# Designing a minibinder against an Alphaproteobacteria glycosyltransferase

This site on a glycosyltransferase from Alphaproteobacteria posed a mixed chemical problem: valine, leucine, alanine and proline side chains lay among arginines, aspartates and exposed backbone. A binder had to cover the greasy parts without stranding the polar ones. Every structure and outcome here was computed, and none was measured at the bench.

Target sequence: MQRTLVIMVKEPHPGRVKTRLGRDIGMVGAAWWFRHQTRSLIRRLRDPRWQVVLAVSPDREGVLSRVWPADLPRAPQGRGDLGDRMGRMLRDAPKGPVCLIGADIPGITKAHIAGAFKALGPAQMVFGPAPDGGYWLVGAQRYGALPRGLFCDVRWSTEHALADTLASIPGCRVTLLEPLRDVDTVADLHG

Starting binder, 63 residues: MVDYEEFGASKEEMKEFEEIMKERYPKIKNFKKYLRKYAKYAKKNGEKPSLFKAFLFYYNLYR

Structure prediction before any mutation:
């Protein structure tokens, strides 16, 4: 089955991306860094073993954007909170196993993505934990419907996001991957 | 006649979808025809239609 890597990307507007970093180095500089890192991440993760799809935000501006490669399929994330958007992408990705990542973690490699898809062989879902209590990756095997209740009652933007997500899918066979960290502050640029 | 409820989307979401697709992809001359082609493709592949898939379908027609 065709493997799909969905990369969630946001238009890199000053003051709307990486605002904590922007307070340290300027909002224009943070947006430029985010644009650069996101473009680099997209290029680095293109591989014949999976089809890259860009899930863009905001809906209209992201679809029309000239920031991202024009040759990659793209679609808007849609309305709703993070759970609504991720659930839509996991449900509606092209047929086959799907992995979904954000663009905030510059350390993601092809080996990380390949490992996630390999773990989806025996696991129904996989998660890549982040140290802040969220996750850098969620993947689904998709031989059947997604677990009912997935993303229900999750406290987004808190240290509880991964734990709440796991609680939303009791009985699901889950594998946790190695942790990776986001870049949010000037200190993170050195780590 | 396009059945918006098959996509699991509101009328407002379908209108926004149409406007965005026409602006981004001017090769789509007849939006109803695009949706019918997508619906046929989804049926052939055993997939339920959705807006996310309908956006991606362009890359199957115009690669």
């Amino acid at each position: 089955m065709q493997r799909t890597l969905v990369i969630m990307v946001k238009e890199p507007h000053p003051g709307r991306v990486k605002t904590r970093l922007g307070r340290d180095i300027g909002m224009v500089g943070a947006a430029w860094w985010f644009r650069h890192q996101t473009r680099s991440l997209i290029r680095r993760l293109r591989d014949p073993r999976w089809q890259v799809v860009l899930a863009v935000s905001p809906d209209r501006e992201g679809v029309l954007s000239r920031v991202w490669p024009a040759d990659l399929p793209r679609a808007p994330q849609g309305r709703g909170d993070l759970g609504d958007r991720m659930g839509r992408m996991l449900r509606d990705a092209p047929k086959g196993p799907v992995c979904l990542i954000g663009a905030d973690i510059p350390g993601i490699t092809k080996a990380h993505i390949a490992g996630a898809f390999k773990a989806l062989g025996p696991a129904q879902m996989v998660f890549g934990p982040a140290p802040d209590g969220g996750y850098w990756l969620v993947g689904a095997q998709r031989y059947g419907a997604l677990p009912r209740g997935l993303f229900c009652d999750v406290r987004w933007s808190t240290e509880h996001a991964l734990a709440d997500t796991l609680a939303s899918i009791p009985g699901c066979r889950v594998t946790l991957l190695e942790p990776l960290r986001d870049v949010d502050t000037v200190a993170d640029l050195h780590g | 006649m396009v059945d918006y409820e098959e996509f699991g989307a509101s009328k407002e979401e379908m209108k926004e979808f149409e406007e965005i697709m026409k602006e981004r992809y001017p090769k789509i001359k007849n939006f109803k025809k695009y949706l019918r082609k997508y619906a046929k493709y989804a049926k052939k592949n055993g997939e339920k239609p959705s807006l996310f898939k309908a956006f991606l379908f362009y890359y199957n027609l115009y690669r």

Binder helix 1 lay against target R60, V63 and L64, while helix 3 covered the strand and loops around target P73, A75 and D92. All swaps were in the binder, each variant building on the best design so far.

## E23K

Binder E23, in helix 1, formed a salt bridge with target R60 and leaned on L64. E23K was predicted to improve binding and was kept. The lysine still touched L64 but put a positive charge beside R60, so the contacts did not explain the gain.

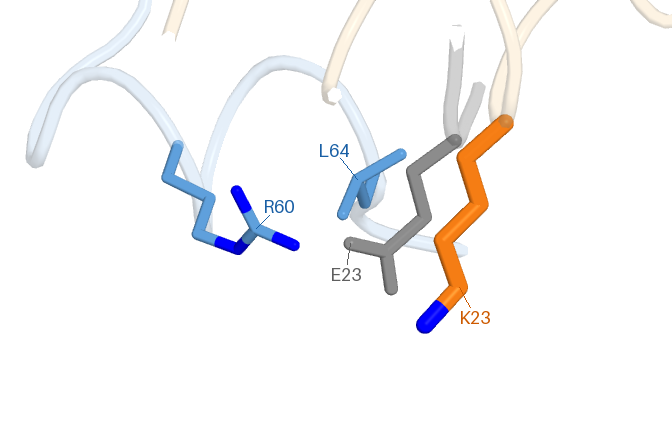
E23K beside target R60 and L64, with the old side chain gray, the new one orange and target residues blue. Each close-up shows one of several predicted models, with close polar atoms joined by dashes; the text goes by what most predictions agree on, which may be fewer bonds.

## Y59F

Binder Y59, in helix 3, rested against target L72 and P73. In predicted binding, Y59F was neither a gain nor a loss, and it was set aside. Phenylalanine kept both contacts, suggesting that the hydroxyl added little.

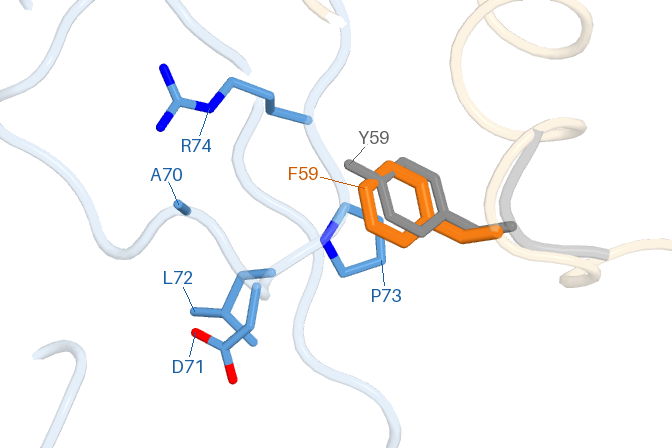
Y59F near target L72 and P73.

## F55Y and Y59F

Y59F returned alongside a swap at binder F55, which covered target V63, A75 and P76 from helix 3. This variant was expected to bind more avidly than the best design so far, and both swaps stayed. Y55 kept the same partners, F59 added target D71, and binder F52 reached target V53 and A93. Since Y59F alone had been neutral, F55Y probably mattered, by itself or through the pairing.

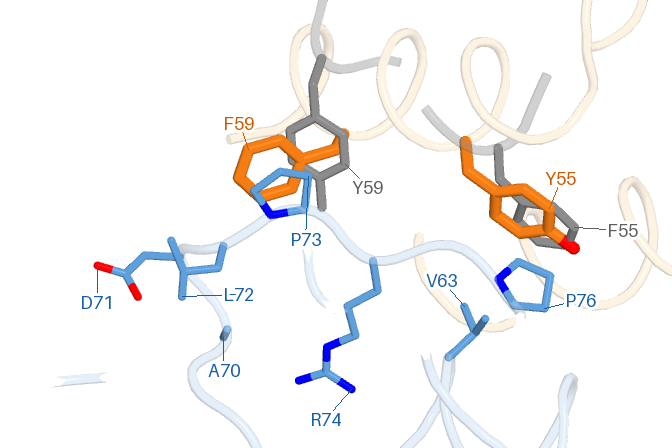
F55Y and Y59F among target V63, D71, L72, P73 and P76.

## R24K, K32E, S50N and K53Q

Binder R24, in helix 1, now merely sat near target R74, and K32, in helix 2, had no lasting partner. Loop residue S50 and helix 3's K53 both hydrogen-bonded to the target's D92 backbone, with K53 also touching A93 and P94. With these swaps, the binder appeared in the model to outbind the best design so far, and all four were retained.

K24 hydrogen-bonded to the target's V63 backbone and lay against V63 and L64. N50 preserved the D92 bond, Q53 bonded to both the D92 and A93 backbone, and E32 stayed off the interface. Better backbone pairing may have helped, but no swap could be credited individually.

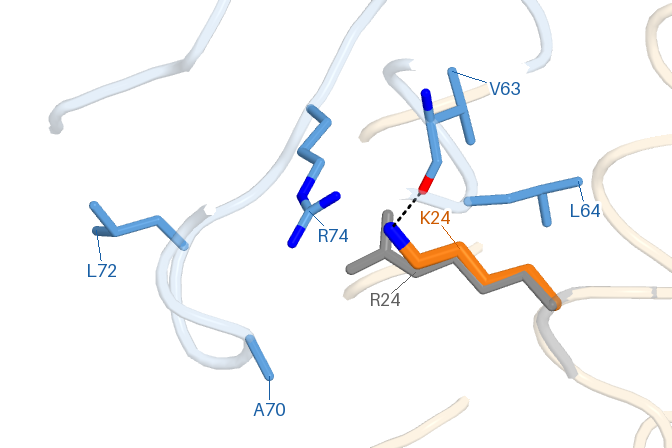
R24K beside target V63, L64 and R74.

## E6I

Binder E6, in an early loop, had no persistent contact with the target. E6I produced equivalent predicted binding and was dropped. Isoleucine found no partner either, which probably explained the tie.

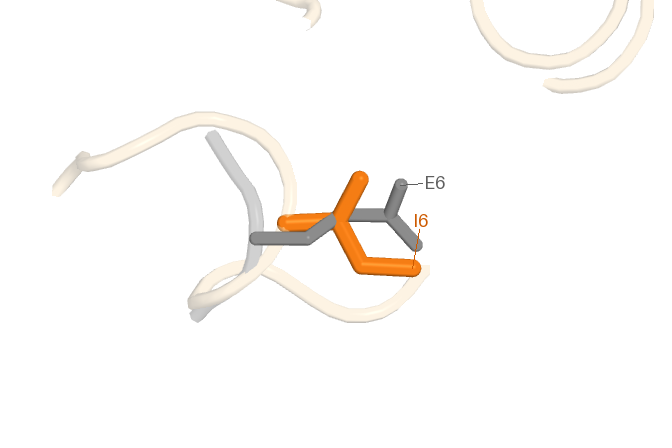
E6I, with no target residue close enough to draw.

## K24E

Binder K24 bonded to the target's V63 backbone and touched V63 and L64, despite the positive R74 nearby. What K24E did to predicted binding was reduce it sharply, so lysine stayed. Glutamate only grazed V63 and L64. Its charge looked suited to R74, but a carboxylate cannot donate a hydrogen bond to a backbone carbonyl, which was probably the more important job.

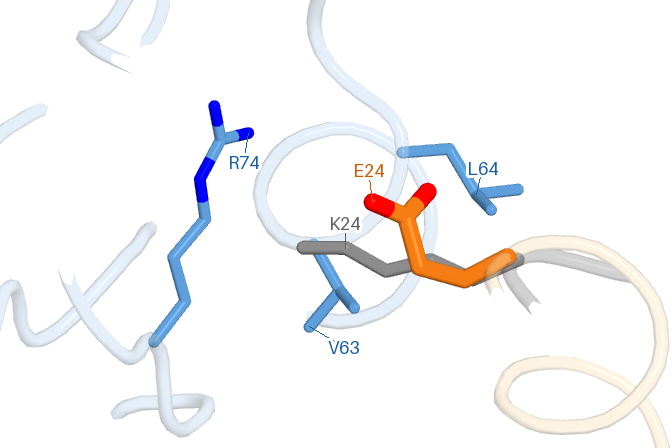
K24E near target V63, L64 and R74.

## I20N and N50L

Binder I20, in helix 1, nestled against target R60, V63 and L64, while N50 bonded to the D92 backbone. The pair was predicted to impair binding severely and was discarded. The binder could not be placed reliably, so no new contacts could be read. Making a greasy contact polar or removing a hydrogen-bonding amide could each have been responsible.

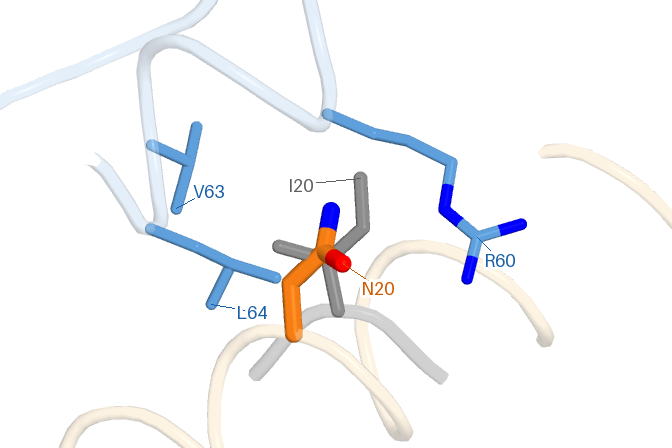
I20N near target R60, V63 and L64.

## K24Y and E47D

These swaps replaced binder K24, the partner of the target's V63 backbone, and loop residue E47, which touched target K95. In predicted binding, this was a large step backward, and neither was kept. D47 gained a bond to the K95 backbone, but Y24 touched only L64. Losing the V63 bond was the likelier cause, given K24E, though the swaps were not separated.

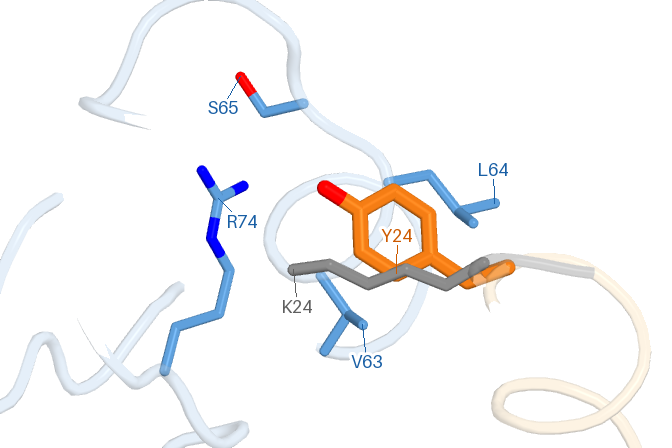
K24Y beside target V63, L64 and R74.

## E19L and F52H

Binder E19, in helix 1, only brushed target R60, whereas F52, in helix 3, filled a patch formed by target V53, A75, M89, D92, A93 and P94. This variant was expected to bind less avidly than the best design so far and was dropped. L19 settled against R60, but H52 lost V53, A93 and P94, and binder N50 lost its backbone bond. Histidine was plausibly too polar for this patch, although E19L may have contributed.

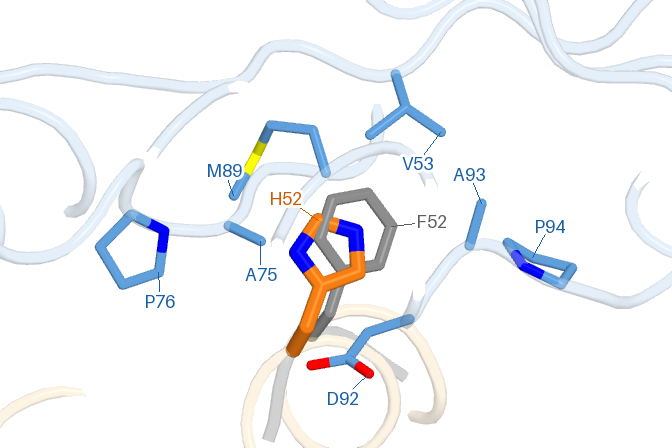
F52H among target V53, A75, M89, D92, A93 and P94.

## Y34D

Binder Y34, in helix 2, made no sustained contact with the target. With Y34D in place, the binder appeared to outbind the best design so far in the model, and the swap was carried forward. D34 also stayed off the interface. Like-charge pairings of binder E16 with target D59 and binder K23 with target R60 disappeared, so the effect may have been indirect.

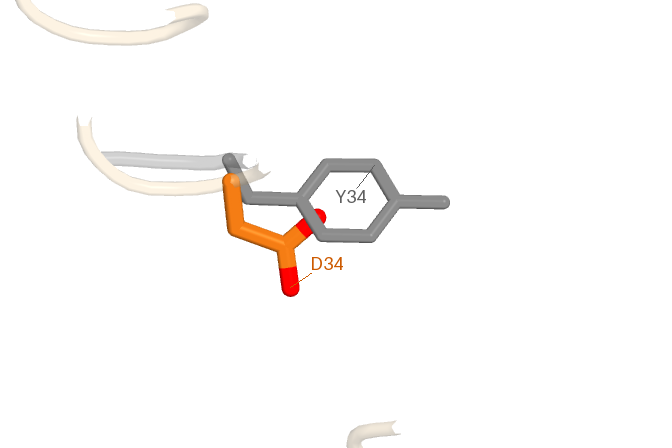
Y34D, with no target residue near enough to show.

## F52L

Binder F52 still filled the largely hydrophobic patch around target A75 and M89. F52L gave equivalent computed binding, so phenylalanine remained. Leucine lost V53 and P94 but held A75, M89, D92 and A93, suggesting that a smaller greasy side chain was enough.

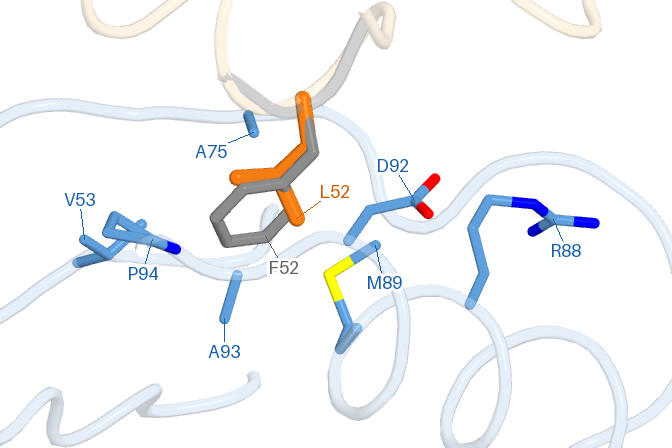
F52L near target V53, A75, M89, D92, A93 and P94.

## K24F

Binder K24 still bonded to the target's V63 backbone and touched L64. K24F reduced predicted binding greatly and was rejected. The ring made only glancing contact with V63 and L64 and offered no hydrogen-bond donor. As with glutamate and tyrosine, the missing backbone bond was the likely problem.

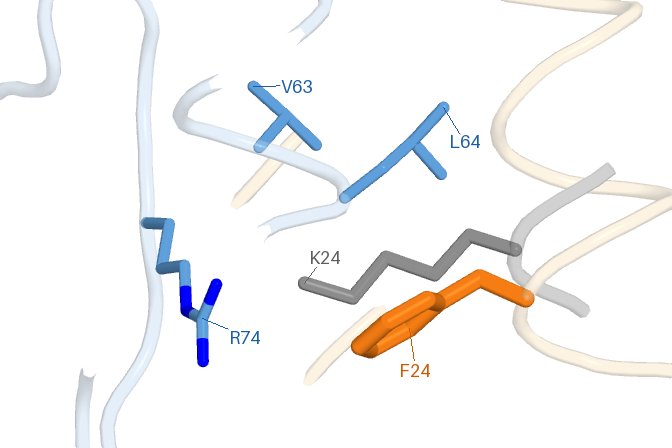
K24F beside target V63, L64 and R74.

## E16G, I20V, N50Q and F59L

Binder E16, in helix 1, formed a salt bridge with target R60, and I20 touched R60, V63 and L64. N50 bonded to the D92 backbone, and F59 covered D71, L72 and P73. Together, the swaps were predicted to weaken binding drastically, and none was kept. No dependable binding geometry emerged. Glycine may have loosened the helix while smaller side chains thinned the interface, but the cause could not be isolated.

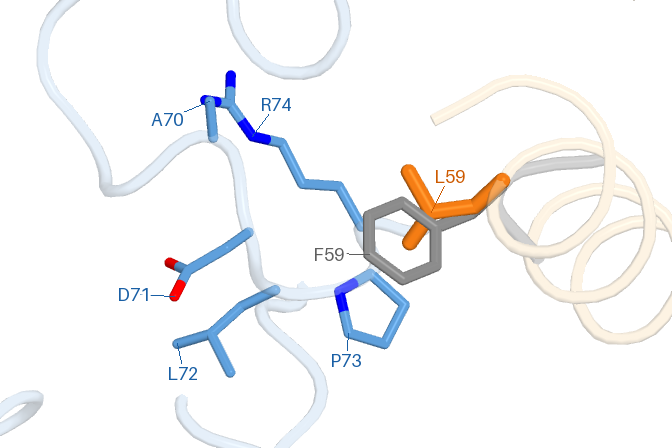
F59L near target D71, L72 and P73, with the variant laid onto the earlier design's pose.

## E16I and N50Y

Here, binder E16's salt bridge to target R60 and N50's bond to the D92 backbone were again involved. In predicted binding, the variant was a step backward, and it was set aside. I16 had no stable partner, while Y50 lay against target R91 and D92 without the hydrogen bond. Either lost polar interaction could have accounted for the decline.

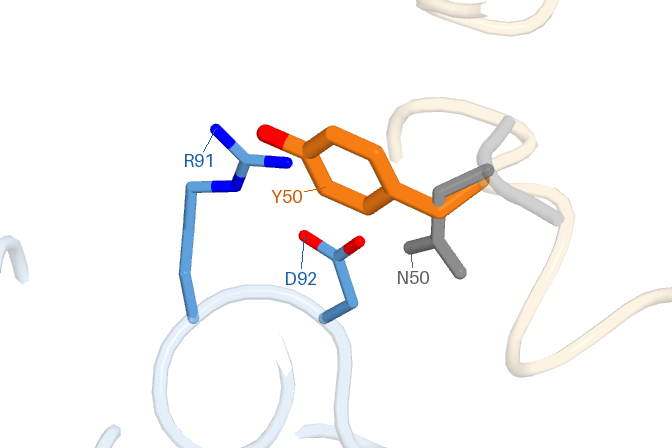
N50Y beside target R91 and D92.

## I20V and F52M

Binder I20 sat against target R60, V63 and L64, and F52 occupied the patch around M89. This variant was expected to bind about as well as the best design so far, which stayed unchanged. V20 kept isoleucine's partners, and M52 made the same contacts leucine had. Both positions seemed to tolerate other hydrophobic side chains, so I20V alone was unlikely to explain the earlier loss of the pose.

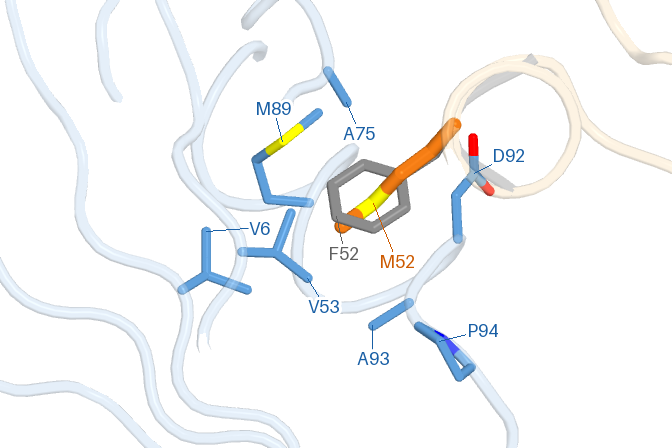
F52M among target V53, A75, M89, D92, A93 and P94.

## What this target wants from a binder

The best design overall carried E23K, R24K, K32E, Y34D, S50N, K53Q, F55Y and Y59F. It was predicted to bind far better than the start, with a confidently modelled interface.

Final binder: MVDYEEFGASKEEMKEFEEIMKKKYPKIKNFEKDLRKYAKYAKKNGEKPNLFQAYLFYFNLYR

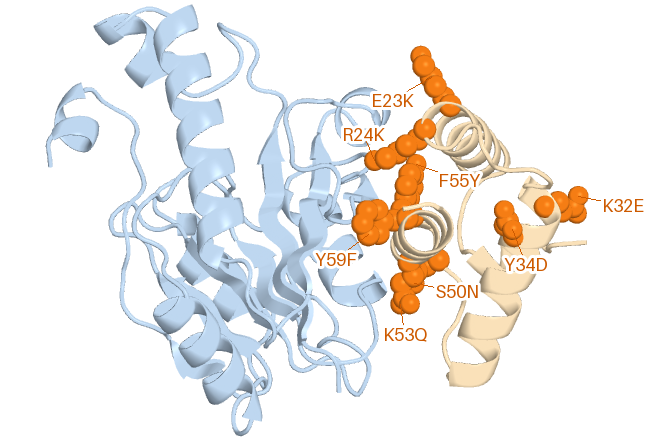
The final complex, with the target pale blue, the binder pale orange and side chains that differ from the start as orange spheres.

The predictions favored a hydrophobic center: isoleucine or valine at binder position 20 against target V63 and L64, and phenylalanine, leucine or methionine at 52 near target M89. Binder Y55 covered target V63, A75 and P76, with an aromatic ring at 59 over L72 and P73. Binder L56, never varied, touched target V53, P73 and P94.

Around that center, they favored hydrogen bonds to the target's backbone: binder K24 to V63, N50 to D92, and Q53 to D92 and A93. The evidence was clearest at 24, since 50 and 53 changed only alongside other positions. Binder E16 and E19 paired with target R60, yet lysine was preferred over glutamate at 23, and aspartate helped at 34 without touching the target.

The predictions argued against acidic or aromatic residues at 24 and, less certainly, against polar residues at 20 or 52, bulky hydrophobics at 50, and losing the acid at 16. Opposite charge alone was a poor guide to what they favored.